Engineer: How does an antibody grip a helical patch that mixes leucines with charged side chains, next to a loop offering backbone hydrogen bonds? The site belongs to a DUF1488 domain-containing protein from Shewanella.

The target is: MNQNLIFGDDVTALESAVRFSAQQQGQVIQCLISFSSLTKLSSLLVTVNNAVTVFEQIRFDIEELAEKAIKDELFEDDGSILL

The starting Fv is: VH: DVQLQESGPSLVKPSQTLSLTCSVTGDSITSTSWSWIRKFPGNRLEYMGYVLTEEDIYYNPSLKSRISITRDTSKNQYYLDLNSVTTEDTATYYCANGLLQYWGQGTLVTVSA VL: DIVLTQSPATLSVTPGNSVSLSCRASQSVLRFLHWYQQKSHESPRLLIKYASQRASGIPSRFRGRGRGTRFRLSINSVETEDFGMYFCQQHFFDSRTFGGGTKLEIK

Structure prediction before any mutation:
């Protein structure tokens, strides 16, 4: 069951979240982390203007959160991971 | 450089409200979250809460029924109100920024009859 | 509610020797754990952020390591100015808690 989970470079700031992607066995999994979650983890007010910068500062930890959620099968109805 | 300074009474009677002000210079209080922390006799620290915006405020659950943290962006100040104090609330109170990198000097508040 | 347990409670050391302080979390906080020093009559000072990153101006003799639930702060060649209290603090989402502290004192 352990598969290589690969995170892509496609990091995009949306209106209230940062979207990024993971790939497992060729299947793309969309992941989002809300600006609220980023703010809580960084203690910086996160807006669309700084969201990608804040995401990159803690990217490894965010990917670890996404990996755990995927392993625990905590998918939203549309197959995405919401952090 | 960011500087924080606590102000308020040093003596409060039991059952009253402890009210403190943190004045911030060198940064806008709209840029990060702003925290209150206290140190009890015996060197124990307790994180009390933060204000980020009027809609994004955190309170330590042990204090949630008694604590209020607010801000005034025009004065670049934020405030602590702690209701219904007892002698167990005697502590040195600190204000601090987001990752607690910058701290005020601390103010000792004694709760005594 | 994430509990941080620091050990030992008191650590006596002769200047020049090295020490290691422990902080254990009741659940994983990833790298969202920070270390503070508080000397007598001073405000706390941030030493290490995100488990291992020294804050600006912190001497290289201070090193943090760990992630998840187990963290350590090392001080190589303790100097007389290093005596005081050391606290770990976690910053995992909403939760904000301090450990009980370790007192570093002269032997």
């Amino acid at each position: 069951m352990n598969q290589n989970l690969i995170f892509g470079d496609d990091v995009t700031a949306l209106e209230s979240a940062v979207r990024f992607s993971a790939q497992q066995q060729g299947q793309v999994i969309q992941c989002l982390i809300s600006f609220s979650s980023l703010t809580k983890l960084s203690s910086l007010l996160v807006t669309v203007n700084n969201a990608v910068t804040v995401f990159e500062q803690i990217r490894f930890d965010i990917e670890e959160l996404a990996e755990k959620a995927i392993k625990d099968e905590l998918f939203e109805d549309d197959g995405s991971i919401l952090l | 450089d960011v500087q924080l300074q606590e102000s308020g009474p040093s003596l409060v009677k039991p059952s009253q409200t402890l009210s403190l002000t943190c004045s911030v210079t060198g940064d806008s209080i709209t840029s990060t979250s702003w925290s209150w922390i206290r140190k009890f006799p015996g060197n124990r620290l307790e994180y009390m809460g933060y204000v980020l915006t009027e809609e994004d405020i955190y309170y330590n659950p042990s204090l949630k029924s008694r604590i209020s943290i607010t801000r005034d962006t025009s004065k670049n100040q934020y405030y602590l109100d702690l209701n219904s104090v007892t002698t167990e609330d005697t502590a040195t109170y600190y204000c601090a920024n987001g990752l607690l990198q910058y701290w005020g000097q601390g103010t000792l508040v004694t709760v005594s009859a | 509610d994430i509990v941080l347990t620091q050990s030992p409670a008191t650590l006596s050391v002769t200047p020049g020797n090295s020490v290691s302080l422990s902080c254990r979390a009741s659940q994983s906080v990833l790298r969202f754990l920070h270390w503070y020093q508080q000397k007598s009559h001073e405000s706390p000072r941030l030493l290490i952020k995100y488990a291992s990153q020294r804050a600006s101006g912190i001497p290289s003799r201070f090193r943090g390591r760990g992630r998840g639930t187990r963290f350590r702060l090392s001080i190589n060649s303790v100097e007389t100015e290093d005596f005081g209290m050391y606290f770990c603090q976690q910053h995992f989402f909403d939760s904000r808690t301090f450990g009980g502290g370790t007192k570093l004192e002269i032997k």

Analyst: It has to cover the nonpolar surface while satisfying the polar groups. Every structure and outcome here is computed, with no experiment to confirm it. Numbering is sequential along each chain. Binder residues are marked heavy or light, and all others are the target's.

Engineer: What about heavy Ser33→Leu + heavy Leu99→Ile? The serine shares a backbone hydrogen bond with Ser43, and the old leucine grazes Ser42 and Ser43.

Analyst: The calculation favors this candidate, making it the baseline. Heavy Leu33 rests against Ser43, light Tyr50 bonds to Ser42's backbone, and light Arg67 gains a salt bridge to Asp61. These gains may outweigh the lost backbone bonds to Ser43.

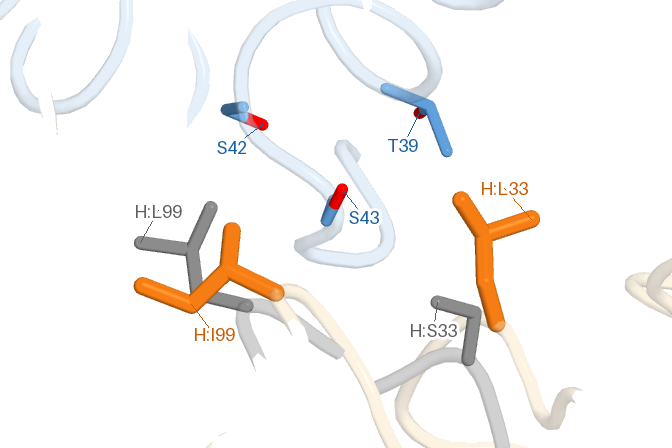
Heavy Ser33→Leu + heavy Leu99→Ile near Thr39, Ser42 and Ser43, with old side chains gray, new ones orange and target residues blue. Throughout, dashed lines are the polar contacts of just the one model drawn; a bond that most other predictions lack is treated as absent in the text.

Engineer: Take heavy Leu52→Asn + heavy Asp56→Glu + light Arg31→Gly + light Phe32→Trp. Heavy Leu52 touches Thr39, light Arg31 pairs with Asp61, and light Phe32 covers Leu41, Ile58 and Asp61.

Analyst: It is strongly disfavored, and no reliable complex emerges. Removing a salt bridge while enlarging the neighboring ring may contribute.

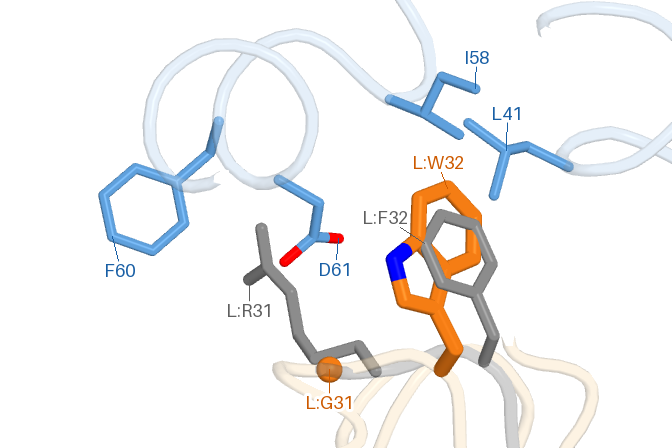
Light Phe32→Trp + light Arg31→Gly near Leu41, Ile58 and Asp61.

Engineer: And light Phe32→Leu + light Phe93→Leu? Both rings touch Leu41, and the second also reaches Ser37 and Leu65.

Analyst: The calculation disfavors it. Light Leu32 keeps only Asp61 and light Leu93 only Leu41, suggesting that leucine cannot span what the rings do.

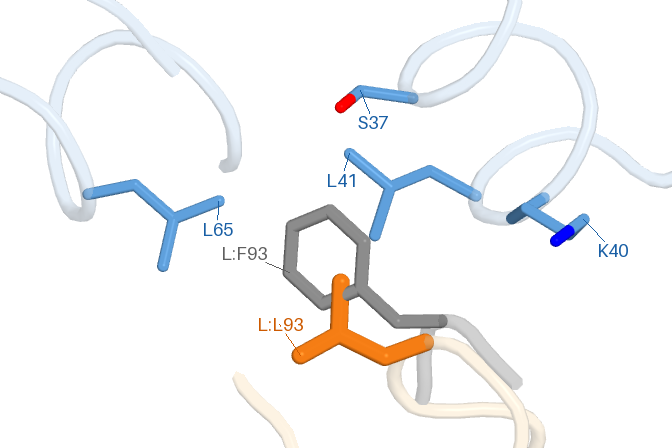
Light Phe93→Leu beside Ser37, Leu41 and Leu65.

Engineer: Consider heavy Gly98→Thr + light Phe32→Asn + light Phe92→Leu + light Phe93→Leu. The glycine skims Ser43, while the rings together cover Leu41, Ile58 and Leu65.

Analyst: This is disfavored. Light Asn32 makes hydrogen bonds to Leu41 and Asp61, but the new leucines hardly engage and light Arg31 loses its salt bridge. The added bonds apparently cannot compensate.

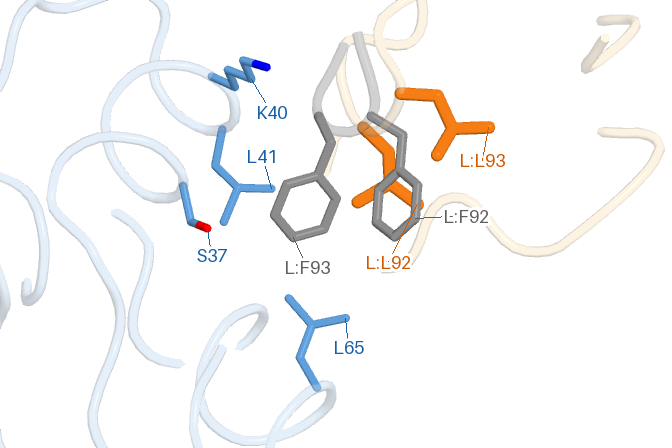
Light Phe93→Leu + light Phe92→Leu near Leu41 and Leu65.

Engineer: What of heavy Gly98→Leu + light Phe93→Gly? That replaces the glycine beside Ser43 and the ring over Ser37, Leu41 and Leu65.

Analyst: It is heavily disfavored, with no dependable placement. Losing the ring, crowding the loop, or both could be responsible.

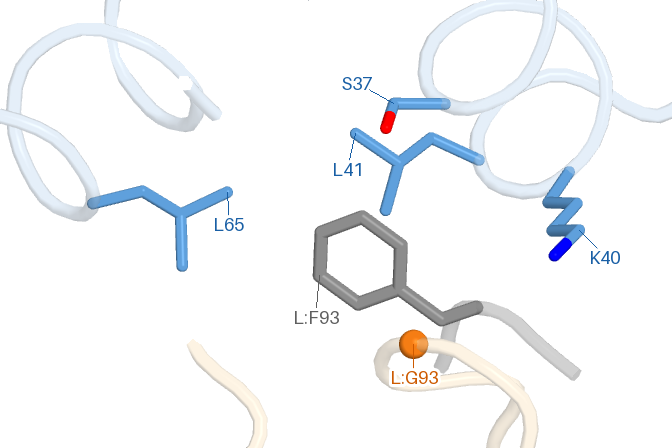
Light Phe93→Gly with Ser37, Leu41 and Leu65.

Engineer: How about heavy Ser31→Val + heavy Tyr50→Thr? The serine bonds backbone to backbone with Leu45, and the tyrosine brushes Lys40.

Analyst: The calculation is essentially indifferent, so the baseline stays. Valine keeps that bond, plausibly because it needs no particular side chain, and threonine gives up only a marginal contact.

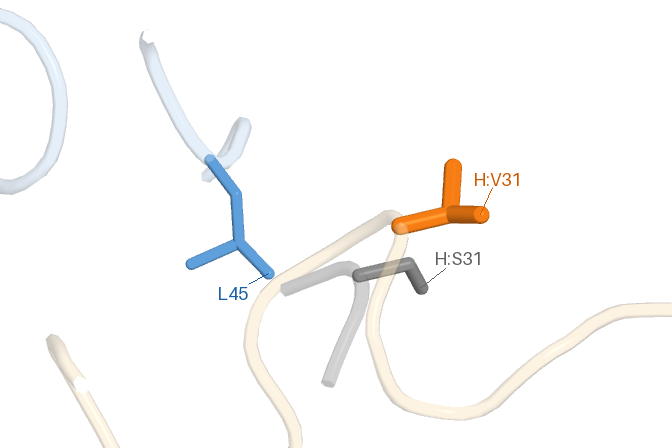
Heavy Ser31→Val beside Leu45.

Engineer: Take heavy Ser31→Lys + heavy Trp34→Ser + heavy Asp56→Ile + light Ser52→Thr. Apart from that Leu45 bond, the old residues offer only the aspartate's faint contact with Ser36 and Lys40.

Analyst: This candidate is favored and becomes the baseline. Heavy Lys31 keeps the Leu45 bond and heavy Leu33 gains a backbone bond to Ser43, but other hydrogen bonds disappear. The contacts don't clearly explain the gain.

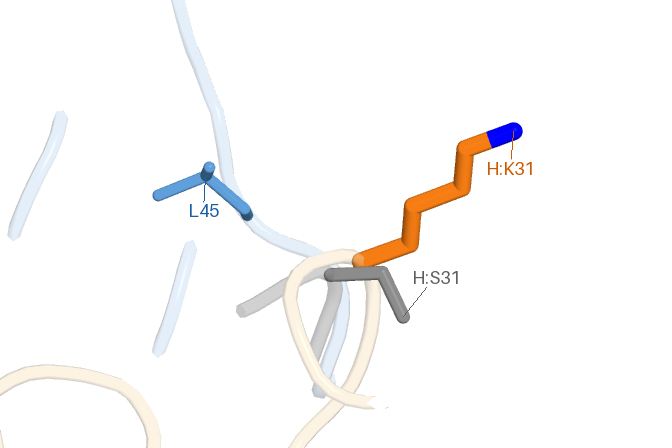
Heavy Ser31→Lys beside Leu45.

Engineer: And light Phe93→Leu + light Arg96→Ala? The ring spans Ser37, Leu41 and Leu65, and the arginine bonds to Lys40's backbone.

Analyst: The pair is disfavored. Leucine reaches only Leu41 and alanine makes no lasting contact, so both probably fall short of their old partners.

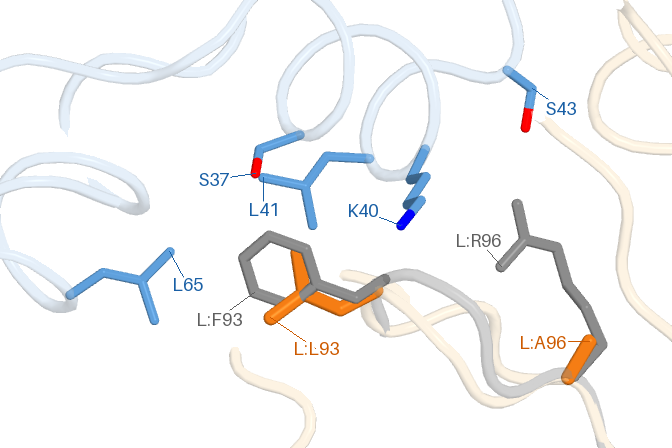
Light Phe93→Leu + light Arg96→Ala near Lys40, Leu41 and Leu65.

Engineer: Consider heavy Gly98→Ala + light Arg31→Lys + light Phe32→Leu + light His91→Arg. Light Arg31 and light Phe32 meet Asp61, and the histidine bonds to Ser43.

Analyst: The calculation strongly disfavors it. Light Lys31 still meets Asp61 and light Arg91 bonds to Ser43, but light Leu32 loses Leu41 and Ile58. Lost packing and an added charge nearby may both cost.

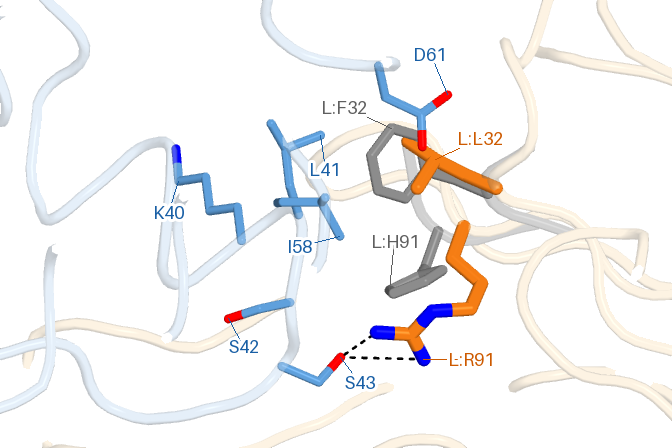
Light Phe32→Leu + light His91→Arg near Leu41, Ser43, Ile58 and Asp61.

Engineer: What about heavy Thr30→Val + heavy Tyr50→Lys + light Leu30→Ile + light Asp94→Glu? The heavy residues graze Leu45 and Lys40 respectively. The leucine touches Asp61, Glu64 and Leu65, and the aspartate pairs with Lys40.

Analyst: It is sharply disfavored and yields no trustworthy arrangement. The new lysine might repel Lys40, though no swap is isolated.

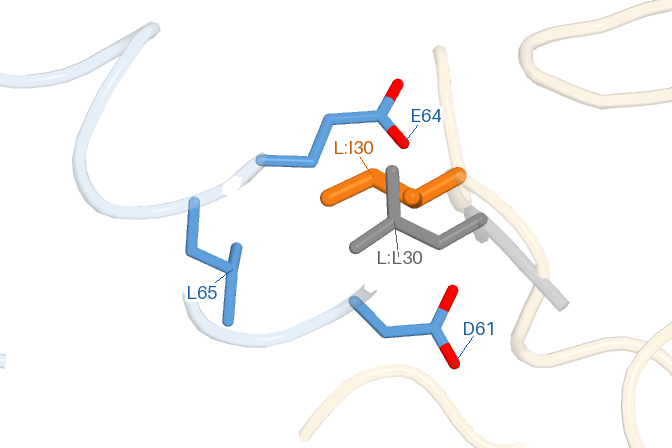
Light Leu30→Ile beside Asp61, Glu64 and Leu65.

Engineer: And heavy Leu33→Ile + heavy Gly98→Tyr + light Tyr50→Val + light Asp94→Glu? Both heavy residues meet Ser43, light Tyr50 skims Leu41 and Ser42, and the aspartate holds Lys40.

Analyst: This is disfavored by a wide margin. Yet the Ser43 contacts and Lys40 salt bridge survive, and heavy Tyr98 adds packing against Leu44. The contacts leave the drop unexplained.

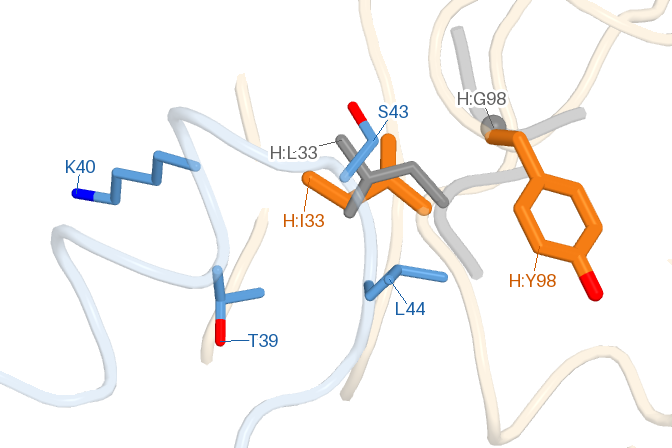
Heavy Leu33→Ile + heavy Gly98→Tyr near Ser43 and Leu44.

Engineer: Take heavy Thr32→Glu + light Arg31→Lys + light Tyr50→Arg + light Phe93→Leu. The threonine and tyrosine touch the target only faintly, light Arg31 lies against Asp61, and light Phe93 covers Ser37, Leu41 and Leu65.

Analyst: The calculation disfavors it. Heavy Glu32 gains Leu44, but light Leu93 keeps only Leu41 and light His91 loses its Ser43 bond. Reduced helix coverage is again a plausible cause.

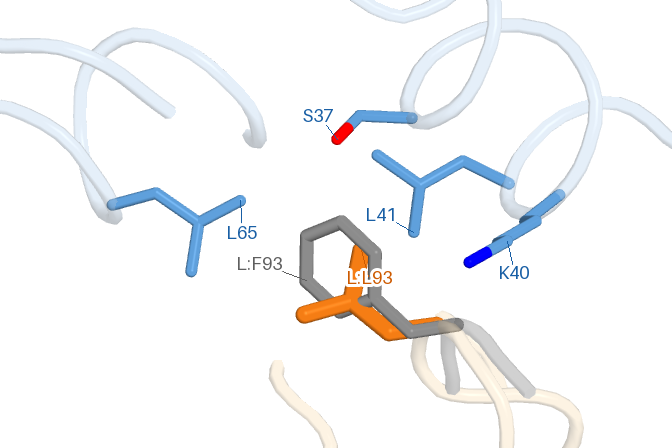
Light Phe93→Leu near Ser37, Leu41 and Leu65.

Engineer: How does heavy Tyr50→Phe + light Phe93→Tyr fare? The ring grazing Lys40 sheds a hydroxyl, and the ring on Leu41 and Leu65 acquires one.

Analyst: It is disfavored. Neither new ring holds a steady contact. The hydroxyl may suit the leucine patch poorly, although the heavy swap could also matter.

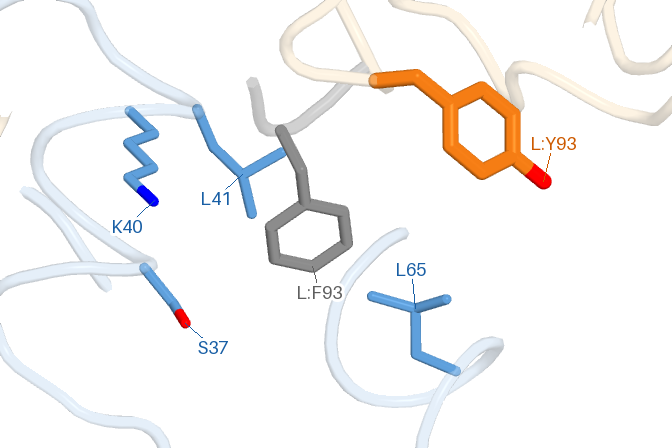
Light Phe93→Tyr with Ser37, Leu41 and Leu65.

Engineer: Consider heavy Lys31→Trp + heavy Thr32→Ser + heavy Leu52→Val + light Arg96→Tyr. The heavy residues line the loop from Ser43 to Leu45, and the arginine bonds to Lys40's backbone.

Analyst: That candidate is strongly disfavored. Heavy Trp31 and heavy Val52 both lie against Leu45, and light Tyr96 retains the Lys40 bond, so the contacts offer no clear reason.

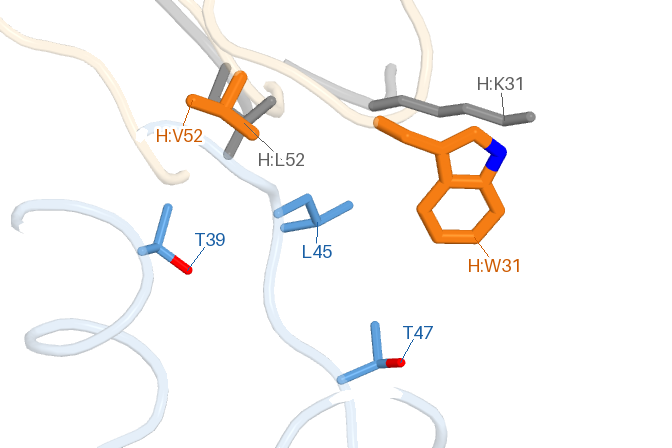
Heavy Lys31→Trp + heavy Leu52→Val near Thr39, Leu45 and Thr47.

Engineer: What of heavy Leu52→Asn + light Phe93→Glu? The leucine touches Leu45, and the ring touches Ser37, Leu41 and Leu65.

Analyst: The calculation heavily disfavors it and cannot place the binder confidently. Polar groups facing target leucines probably give up water for little return.

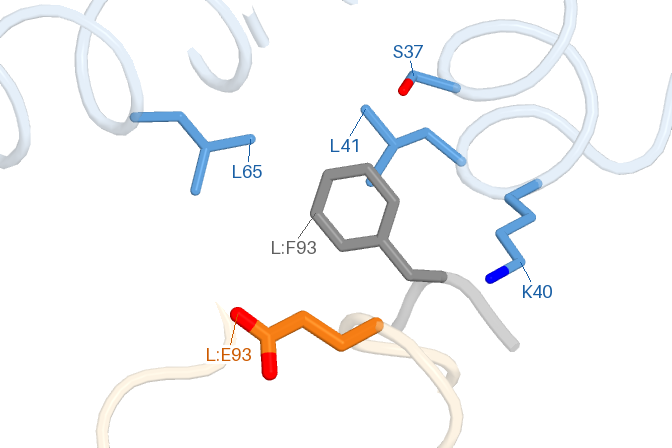
Light Phe93→Glu beside Ser37, Leu41 and Leu65.

Engineer: And light Leu30→Val + light His91→Phe? The leucine contacts Asp61, Glu64 and Leu65, while the histidine bonds to Ser43.

Analyst: The pair is favored and carried forward. Valine keeps the same partners, light Phe91 trades the Ser43 bond for packing against Leu41, and light Phe32 shifts from Ile58 to Leu65. Fuller aromatic cover of the leucines may explain it, though neither swap appears alone.

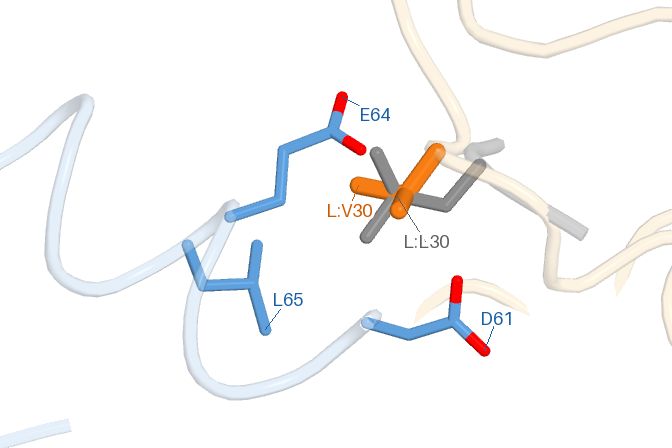
Light Leu30→Val beside Asp61, Glu64 and Leu65.

Engineer: Which design is best overall?

Analyst: That candidate, which is strongly favored over the start and has a moderately confident predicted interface. It carries heavy Ser31→Lys + heavy Ser33→Leu + heavy Trp34→Ser + heavy Asp56→Ile + heavy Leu99→Ile + light Leu30→Val + light Ser52→Thr + light His91→Phe.

Its sequence is: VH: DVQLQESGPSLVKPSQTLSLTCSVTGDSITKTLSSWIRKFPGNRLEYMGYVLTEEIIYYNPSLKSRISITRDTSKNQYYLDLNSVTTEDTATYYCANGILQYWGQGTLVTVSA VL: DIVLTQSPATLSVTPGNSVSLSCRASQSVVRFLHWYQQKSHESPRLLIKYATQRASGIPSRFRGRGRGTRFRLSINSVETEDFGMYFCQQFFFDSRTFGGGTKLEIK

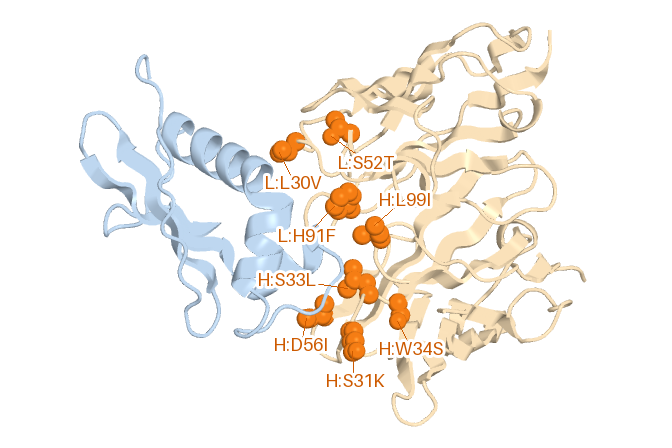
The whole final complex, with the target pale blue, the binder pale orange and side chains that differ from the start as orange spheres.

Engineer: So what does this target want from a binder?

Analyst: The predictions favor phenylalanines at light 32, 91, 92 and 93 over Leu41 and Leu65, with a compact nonpolar residue at light 30. Around them, the best design keeps light Arg31 against Asp61, light Arg67 paired with Glu64, and light Asp94 and light Arg96 holding Lys40. Heavy 31 and 33 hold the loop through backbone bonds, and heavy Leu52 covers Leu45.

Every candidate replacing light Phe32, light Phe93 or heavy Gly98 is disfavored, though always alongside other swaps. The predictions chiefly argue against shrinking those rings or putting polar side chains against the target's leucines.